Mutating a helical minibinder against a DUF3343 protein

The target is a DUF3343 domain-containing protein from an Oscillospiraceae bacterium, or possibly one domain of it: MQRYCFTFRSITSAMQAQTLLKQAGIPAALMRTPSELRTHGCGYCLSVGEKSYFASESILMQGEKRYQKSYQRTEHGSWQEVEA

The starting design is a minibinder of 94 residues: SEVERIRKKVKALEELVAGATEENLEEVLEKALDMAREVMRDFRRLKAKLKREGASSEEKRALKRLQKYIYRISMRVLRIEFRVERLEERRRRQ

Computed backbone of the complex, before any changes:
Amino acid sequence: MQRYCFTFRSITSAMQAQTLLKQAGIPAALMRTPSELRTHGCGYCLSVGEKSYFASESILMQGEKRYQKSYQRTEHGSWQEVEA
Amino acid sequence: SEVERIRKKVKALEELVAGATEENLEEVLEKALDMAREVMRDFRRLKAKLKREGASSEEKRALKRLQKYIYRISMRVLRIEFRVERLEERRRRQ
Repeated sequence: MQRYCFTFRSITSAMQAQTLLKQAGIPAALMRTPSELRTHGCGYCLSVGEKSYFASESILMQGEKRYQKSYQRTEHGSWQEVEA
Repeated sequence: SEVERIRKKVKALEELVAGATEENLEEVLEKALDMAREVMRDFRRLKAKLKREGASSEEKRALKRLQKYIYRISMRVLRIEFRVERLEERRRRQ
């Protein structure tokens, strides 16, 4: 079950991030950012499972700007920004 | 310092993970993920604070070292996650 997503401004950045996660063994689904989460040009996202979030965040944070924001899916099916 | 405070939490997480056995693997993973959420929250807040206030060269180096430590421990937690997943798969196939 995919409980988190990371947003990106470009598909290239999202694909690069997906490759990094795949190299660590973390499956991540590349998709269009849900409409309620779209902001200034962040049209792509990678979704990951709850157990993989910590490692995913750590991997993607190693660059200056691997992703724009991350979100957690609530029990009601909506998305809440992970506190920064 | 805030870096030192967070580093102590990462060290506690490292010690928890180091105590993993086949018998307690699932319990260790659950606790590790709870601790990891706290570590990452603190780390994000520190990065945001230093971005707003500006960071000295020393602070930047300390932040980078802390990030590398967090990354190393996150990979150990991930390996435990994979071990738990394989145990669950074996149980379903029996």

The site centers on a target helix running from E50 to Q62, flanked by A24, G25 and I26 and by the tail residues V82, E83 and A84. The binder covers it mainly with helices 2 and 3. The target's F54 sits among the binder's L13, A36, M40, I70, S74 and V77, while its M61 lies against the binder's M40 and F43. Beside this hydrophobic patch, the binder's R44 and R45 form salt bridges with the target's E57 and E83, respectively.

All structures here are modeled, and every effect on binding is a prediction rather than a measurement. Each variant is made from, and compared with, the best design so far, called the reference. Mutations always refer to the binder.

With K68R, in helix 3, predicted affinity increases. The lysine has no steady contact with the target, and the arginine only grazes the target's Q62. Arginine offers a broader hydrogen-bonding group, but so faint a contact does not explain the gain. K68R is carried forward in the reference.

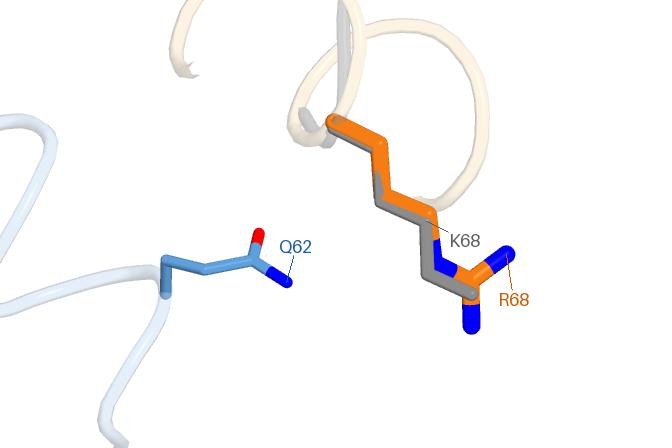
K68R is shown beside the target's Q62, with the old side chain in gray, the new one in orange and the target residue in blue. Only one of the repeated predictions is pictured each time, with dashes for its possible hydrogen bonds; the text counts only contacts that most of the models share.

Y71Q, a turn further along, is expected to be a much weaker binder. The tyrosine rests against the target's S58, I59 and Q62. Glutamine keeps I59 and makes a backbone hydrogen bond with S58, but gives up the packing on S58 and Q62. Elsewhere, hydrogen bonds rearrange, and the binder's L33 and M40 lose the target's K51 and M61, respectively. The broad aromatic ring probably helps seat the helix in a way that new polar contacts cannot replace.

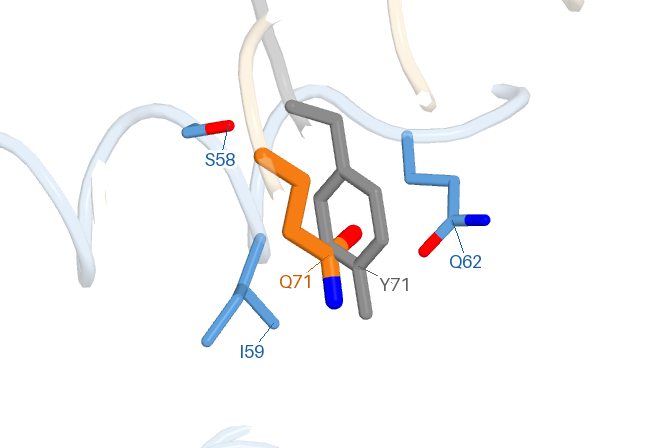
Y71Q is shown with the target's S58, I59 and Q62.

E88F, near the end of helix 3, leaves predicted affinity about the same. The glutamate just brushes the target's K51, and the phenylalanine finds no lasting partner. The position seems too peripheral for added hydrophobic surface to matter, and E88 stays.

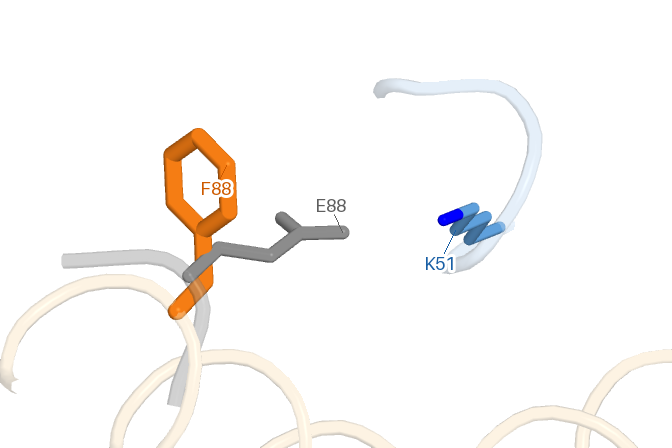
E88F appears alongside the target's K51.

R44Y/L78I, which alters helices 2 and 3 together, comes out far behind in the prediction. In the reference, R44 pairs with the target's E57, hydrogen bonds to the backbone of its E83 and lies against its A84, while L78 nestles against the target's I26 and A55. The variant cannot be placed reliably on the target, so there are no new contacts to read. Tyrosine removes a charge and isoleucine changes a shape, but this pair cannot tell us how much each matters.

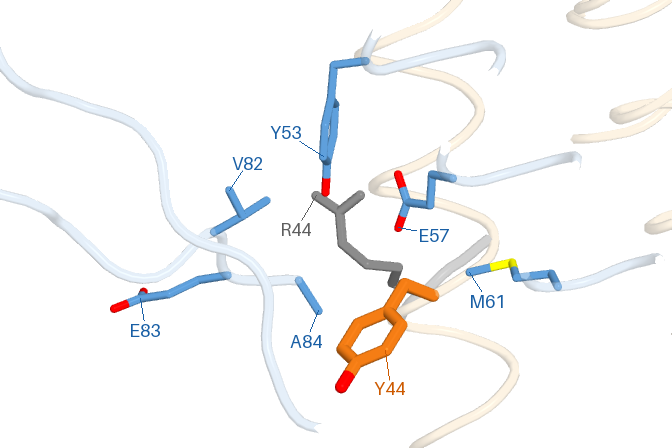
R44Y, with the variant overlaid on the reference pose, is shown among the target's Y53, E57, M61, V82, E83 and A84.

Predicted affinity decreases sharply with R44P alone, and the model again finds no dependable binding arrangement. Proline can supply neither the salt bridge to the target's E57 nor the hydrogen bond to its tail. It also lacks a backbone amide hydrogen, so it may distort helix 2.

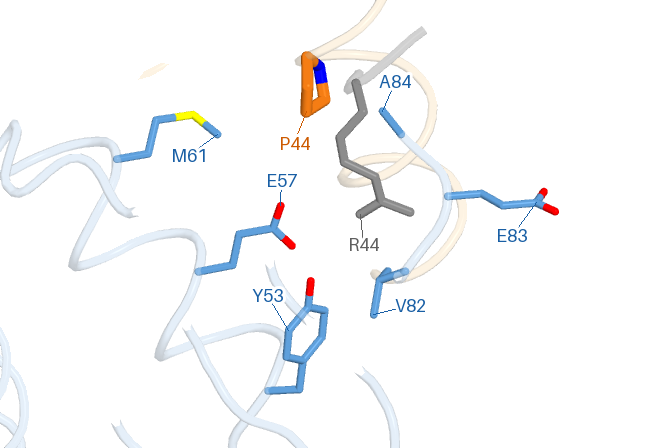
R44P is drawn with the target's Y53, E57, M61 and V82 through A84.

R44V is also expected to be a far weaker binder, with its placement left uncertain. Valine disturbs a helix less than proline does, so backbone damage is unlikely to be the whole story. The simplest inference is that all these replacements suffer from losing a long, positive side chain that links the target's E57 to its tail. The reference keeps R44.

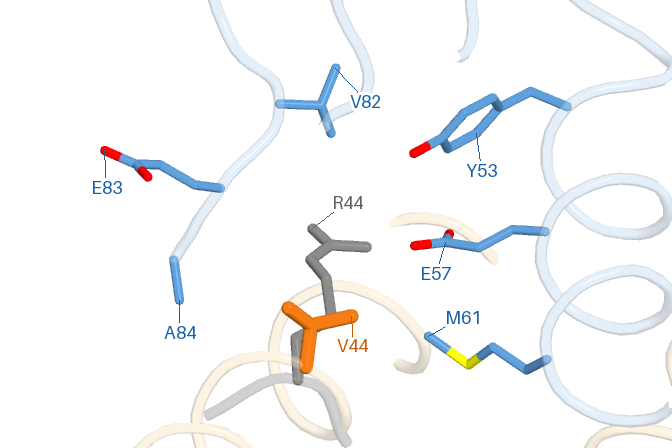
R44V is shown near the target's Y53, E57, M61 and V82 through A84.

L78V, in helix 3, falls far behind in the prediction. No trustworthy complex emerges, although the side chain remains hydrophobic. Valine is shorter than leucine and branches next to the backbone, so it probably cannot reach the target's I26 and A55 as leucine does. A swap that looks conservative can still change the fit a great deal.

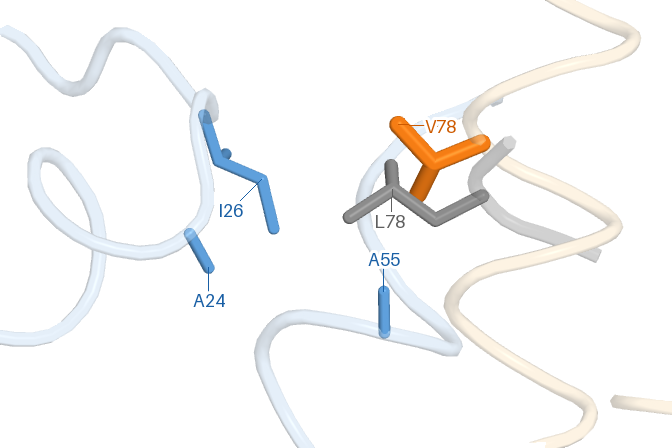
L78V is shown with the target's A24, I26 and A55.

With A36I, in helix 2, predicted affinity decreases. Both side chains touch the target's F54, but their surroundings differ. The binder's R37 now meets that ring, its L13 and I70 lose it, and its Y71 comes away from the target's S58. The larger isoleucine appears to crowd the pocket around F54, so the small alanine may be valuable for the room it leaves. A36 is retained.

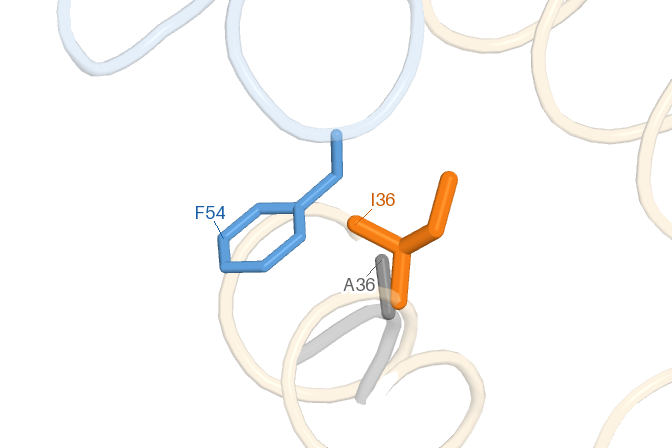
A36I is drawn next to the target's F54.

M75L, in helix 3, comes out ahead in the prediction. Leucine lies against the target's I59 just as methionine does, and the only other change is that the binder's Y71 loses the target's S58. The contacts alone do not account for the gain. Leucine is less flexible and suits helices well, so it may make the same contact at a lower entropic cost. The reference is now K68R/M75L.

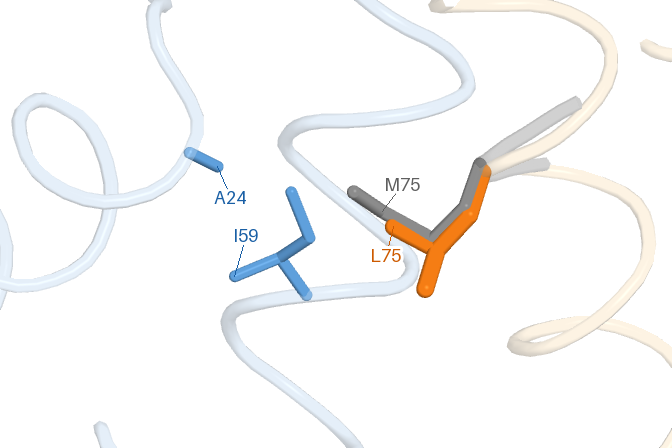
M75L is shown with the target's A24 and I59.

Q67D, earlier in helix 3, brings a large decrease in predicted affinity. Glutamine rests on the target's M61, whereas aspartate shifts to the target's Q62 and hydrogen bonds to the backbone of its G63. The binder's K47 picks up M61, but its M40 loses that residue and its L75 loses the target's I59. A short, charged side chain seems to unsettle the nearby hydrophobic packing, at a cost the new hydrogen bond does not repay.

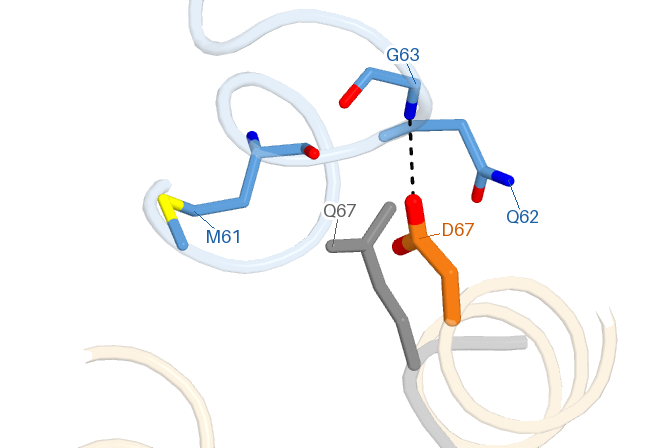
Q67D appears with the target's M61, Q62 and G63.

Q67F comes out about level with the reference in the prediction. The ring spreads over the target's S58, M61 and Q62, and the binder's Y71 regains S58, while its M40 loses M61. These changes may offset one another. Unlike aspartate, phenylalanine is neutral and stays in touch with M61, which may be why it is tolerated. The reference keeps Q67.

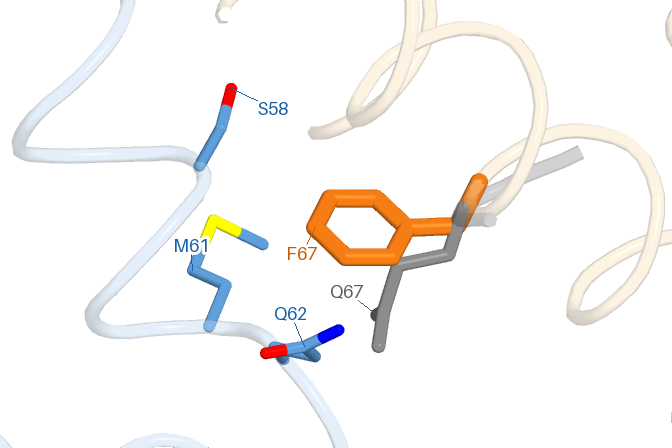
Q67F is shown with the target's S58, M61 and Q62.

With F43Y/L78A, in helices 2 and 3, predicted affinity decreases steeply, and the binder's position on the target is left in doubt. Tyrosine adds a hydroxyl to the ring that lies against the target's M61 in the reference, and alanine removes most of the side chain that reaches the target's I26 and A55. The result with L78V makes the shortening a plausible cause, but the two mutations are not separated here. Neither is kept.

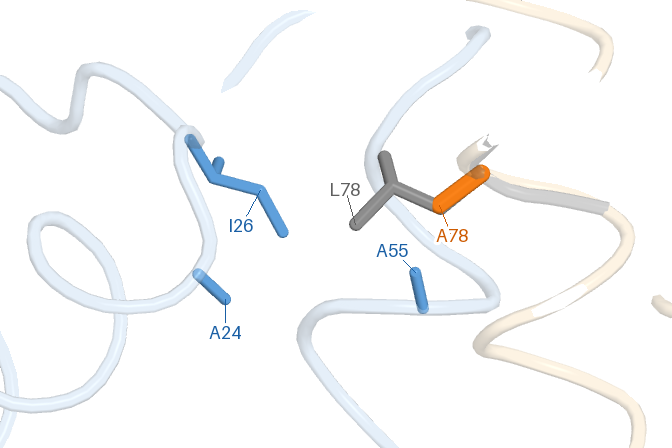
L78A, with the variant overlaid on the reference pose, is shown with the target's A24, I26 and A55.

S74A/E81L, both in helix 3, is expected to be a stronger binder. Alanine keeps the serine's contacts with the target's F54 and A55 while removing a hydroxyl from a hydrophobic spot, and it favors a helix more. Leucine gives up the glutamate's hydrogen bond to the target's S52 and lies against both K51 and S52 there. Either mutation could supply the gain, or both, since neither is tested alone. Both join the reference.

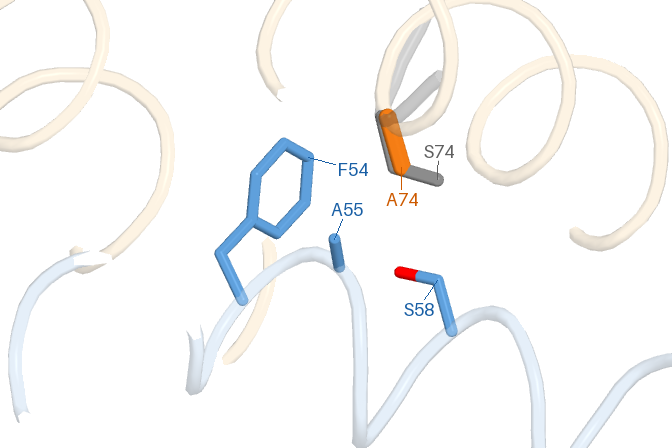
S74A is drawn with the target's F54, A55 and S58.

Q67T/F82H, also in helix 3, leaves predicted affinity essentially unchanged. Threonine still touches the target's M61 but lacks the hydrogen bond that glutamine makes to its backbone in the current reference. Histidine keeps the phenylalanine's contact with the target's G25 and adds a hydrogen bond to that backbone. The loss and gain might cancel, or both might be minor. The reference stays as it is.

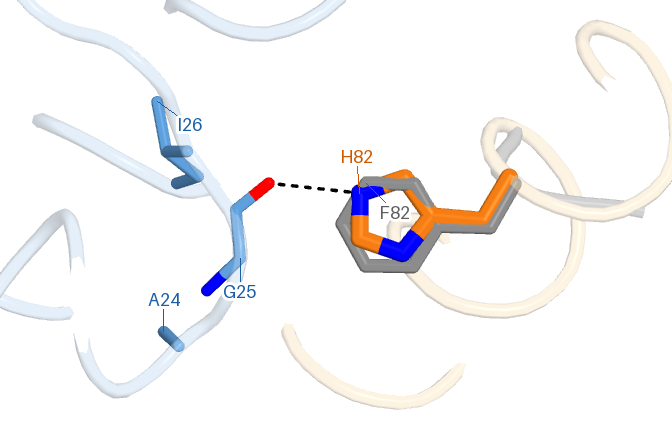
F82H appears beside the target's A24, G25 and I26.

L78Q comes out behind in the prediction. Glutamine preserves the contacts with the target's I26 and A55 and adds a hydrogen bond to its S52, but placing a polar amide on this hydrophobic surface probably costs more than the bond returns. The setback is milder than with valine, which suggests that reach matters here as well as hydrophobicity. L78 remains.

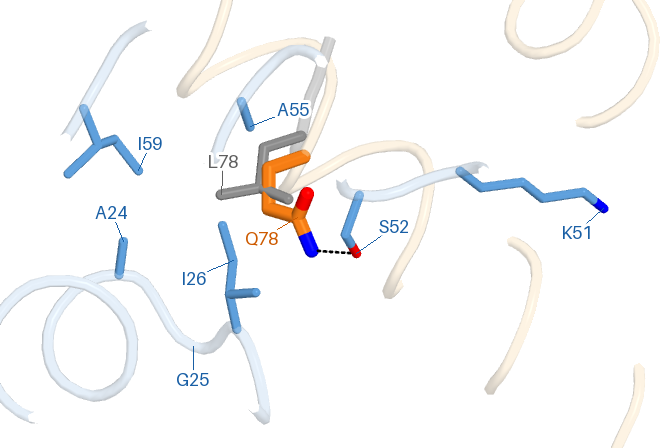
L78Q is shown among the target's A24, G25, I26, K51, S52, A55 and I59.

R68L is expected to bind about as well as the reference. Leucine, like arginine, only skims the target's Q62. A positive charge therefore seems unnecessary here, and the earlier gain from K68R remains unexplained by the contacts. R68 is kept.

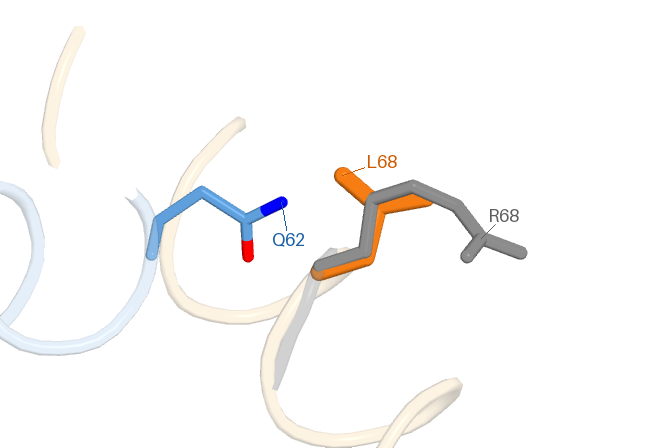
R68L is drawn next to the target's Q62.

The best design overall is K68R/S74A/M75L/E81L, which has a confidently modeled interface and comes out far ahead of the starting design in the prediction: SEVERIRKKVKALEELVAGATEENLEEVLEKALDMAREVMRDFRRLKAKLKREGASSEEKRALKRLQRYIYRIALRVLRILFRVERLEERRRRQ

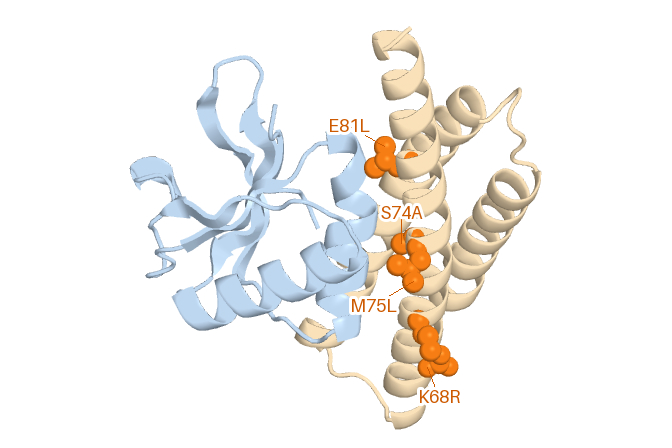
The whole final complex is shown with the target in pale blue, the binder in pale orange and the side chains that differ from the start as orange spheres.

For this target, the predictions favor a close-fitting hydrophobic pocket around its F54, built from the binder's L13, A36, M40, I70, A74 and V77, with M40 and F43 covering the target's M61. Binder position 36 does better small. The clearest preferences in the binder are for arginine at 44, linking the target's E57 to its tail, tyrosine at 71, spanning the target's I59 and Q62, and leucine at 78, reaching the target's I26 and A55. Leucine is also favored at binder position 75, as are alanine at 74 and leucine at 81 taken together.

Binder position 67 tolerates the neutral side chains tried, all of which stay against the target's M61, while 68 accepts arginine or leucine and 88 appears to matter little. The predictions argue against removing the binder's arginine at 44, trading the ring at 71 for glutamine, adding bulk at 36, placing aspartate at 67, or making 78 shorter or polar. Across this site, an extra hydrogen bond is not expected to make up for a poorer hydrophobic fit.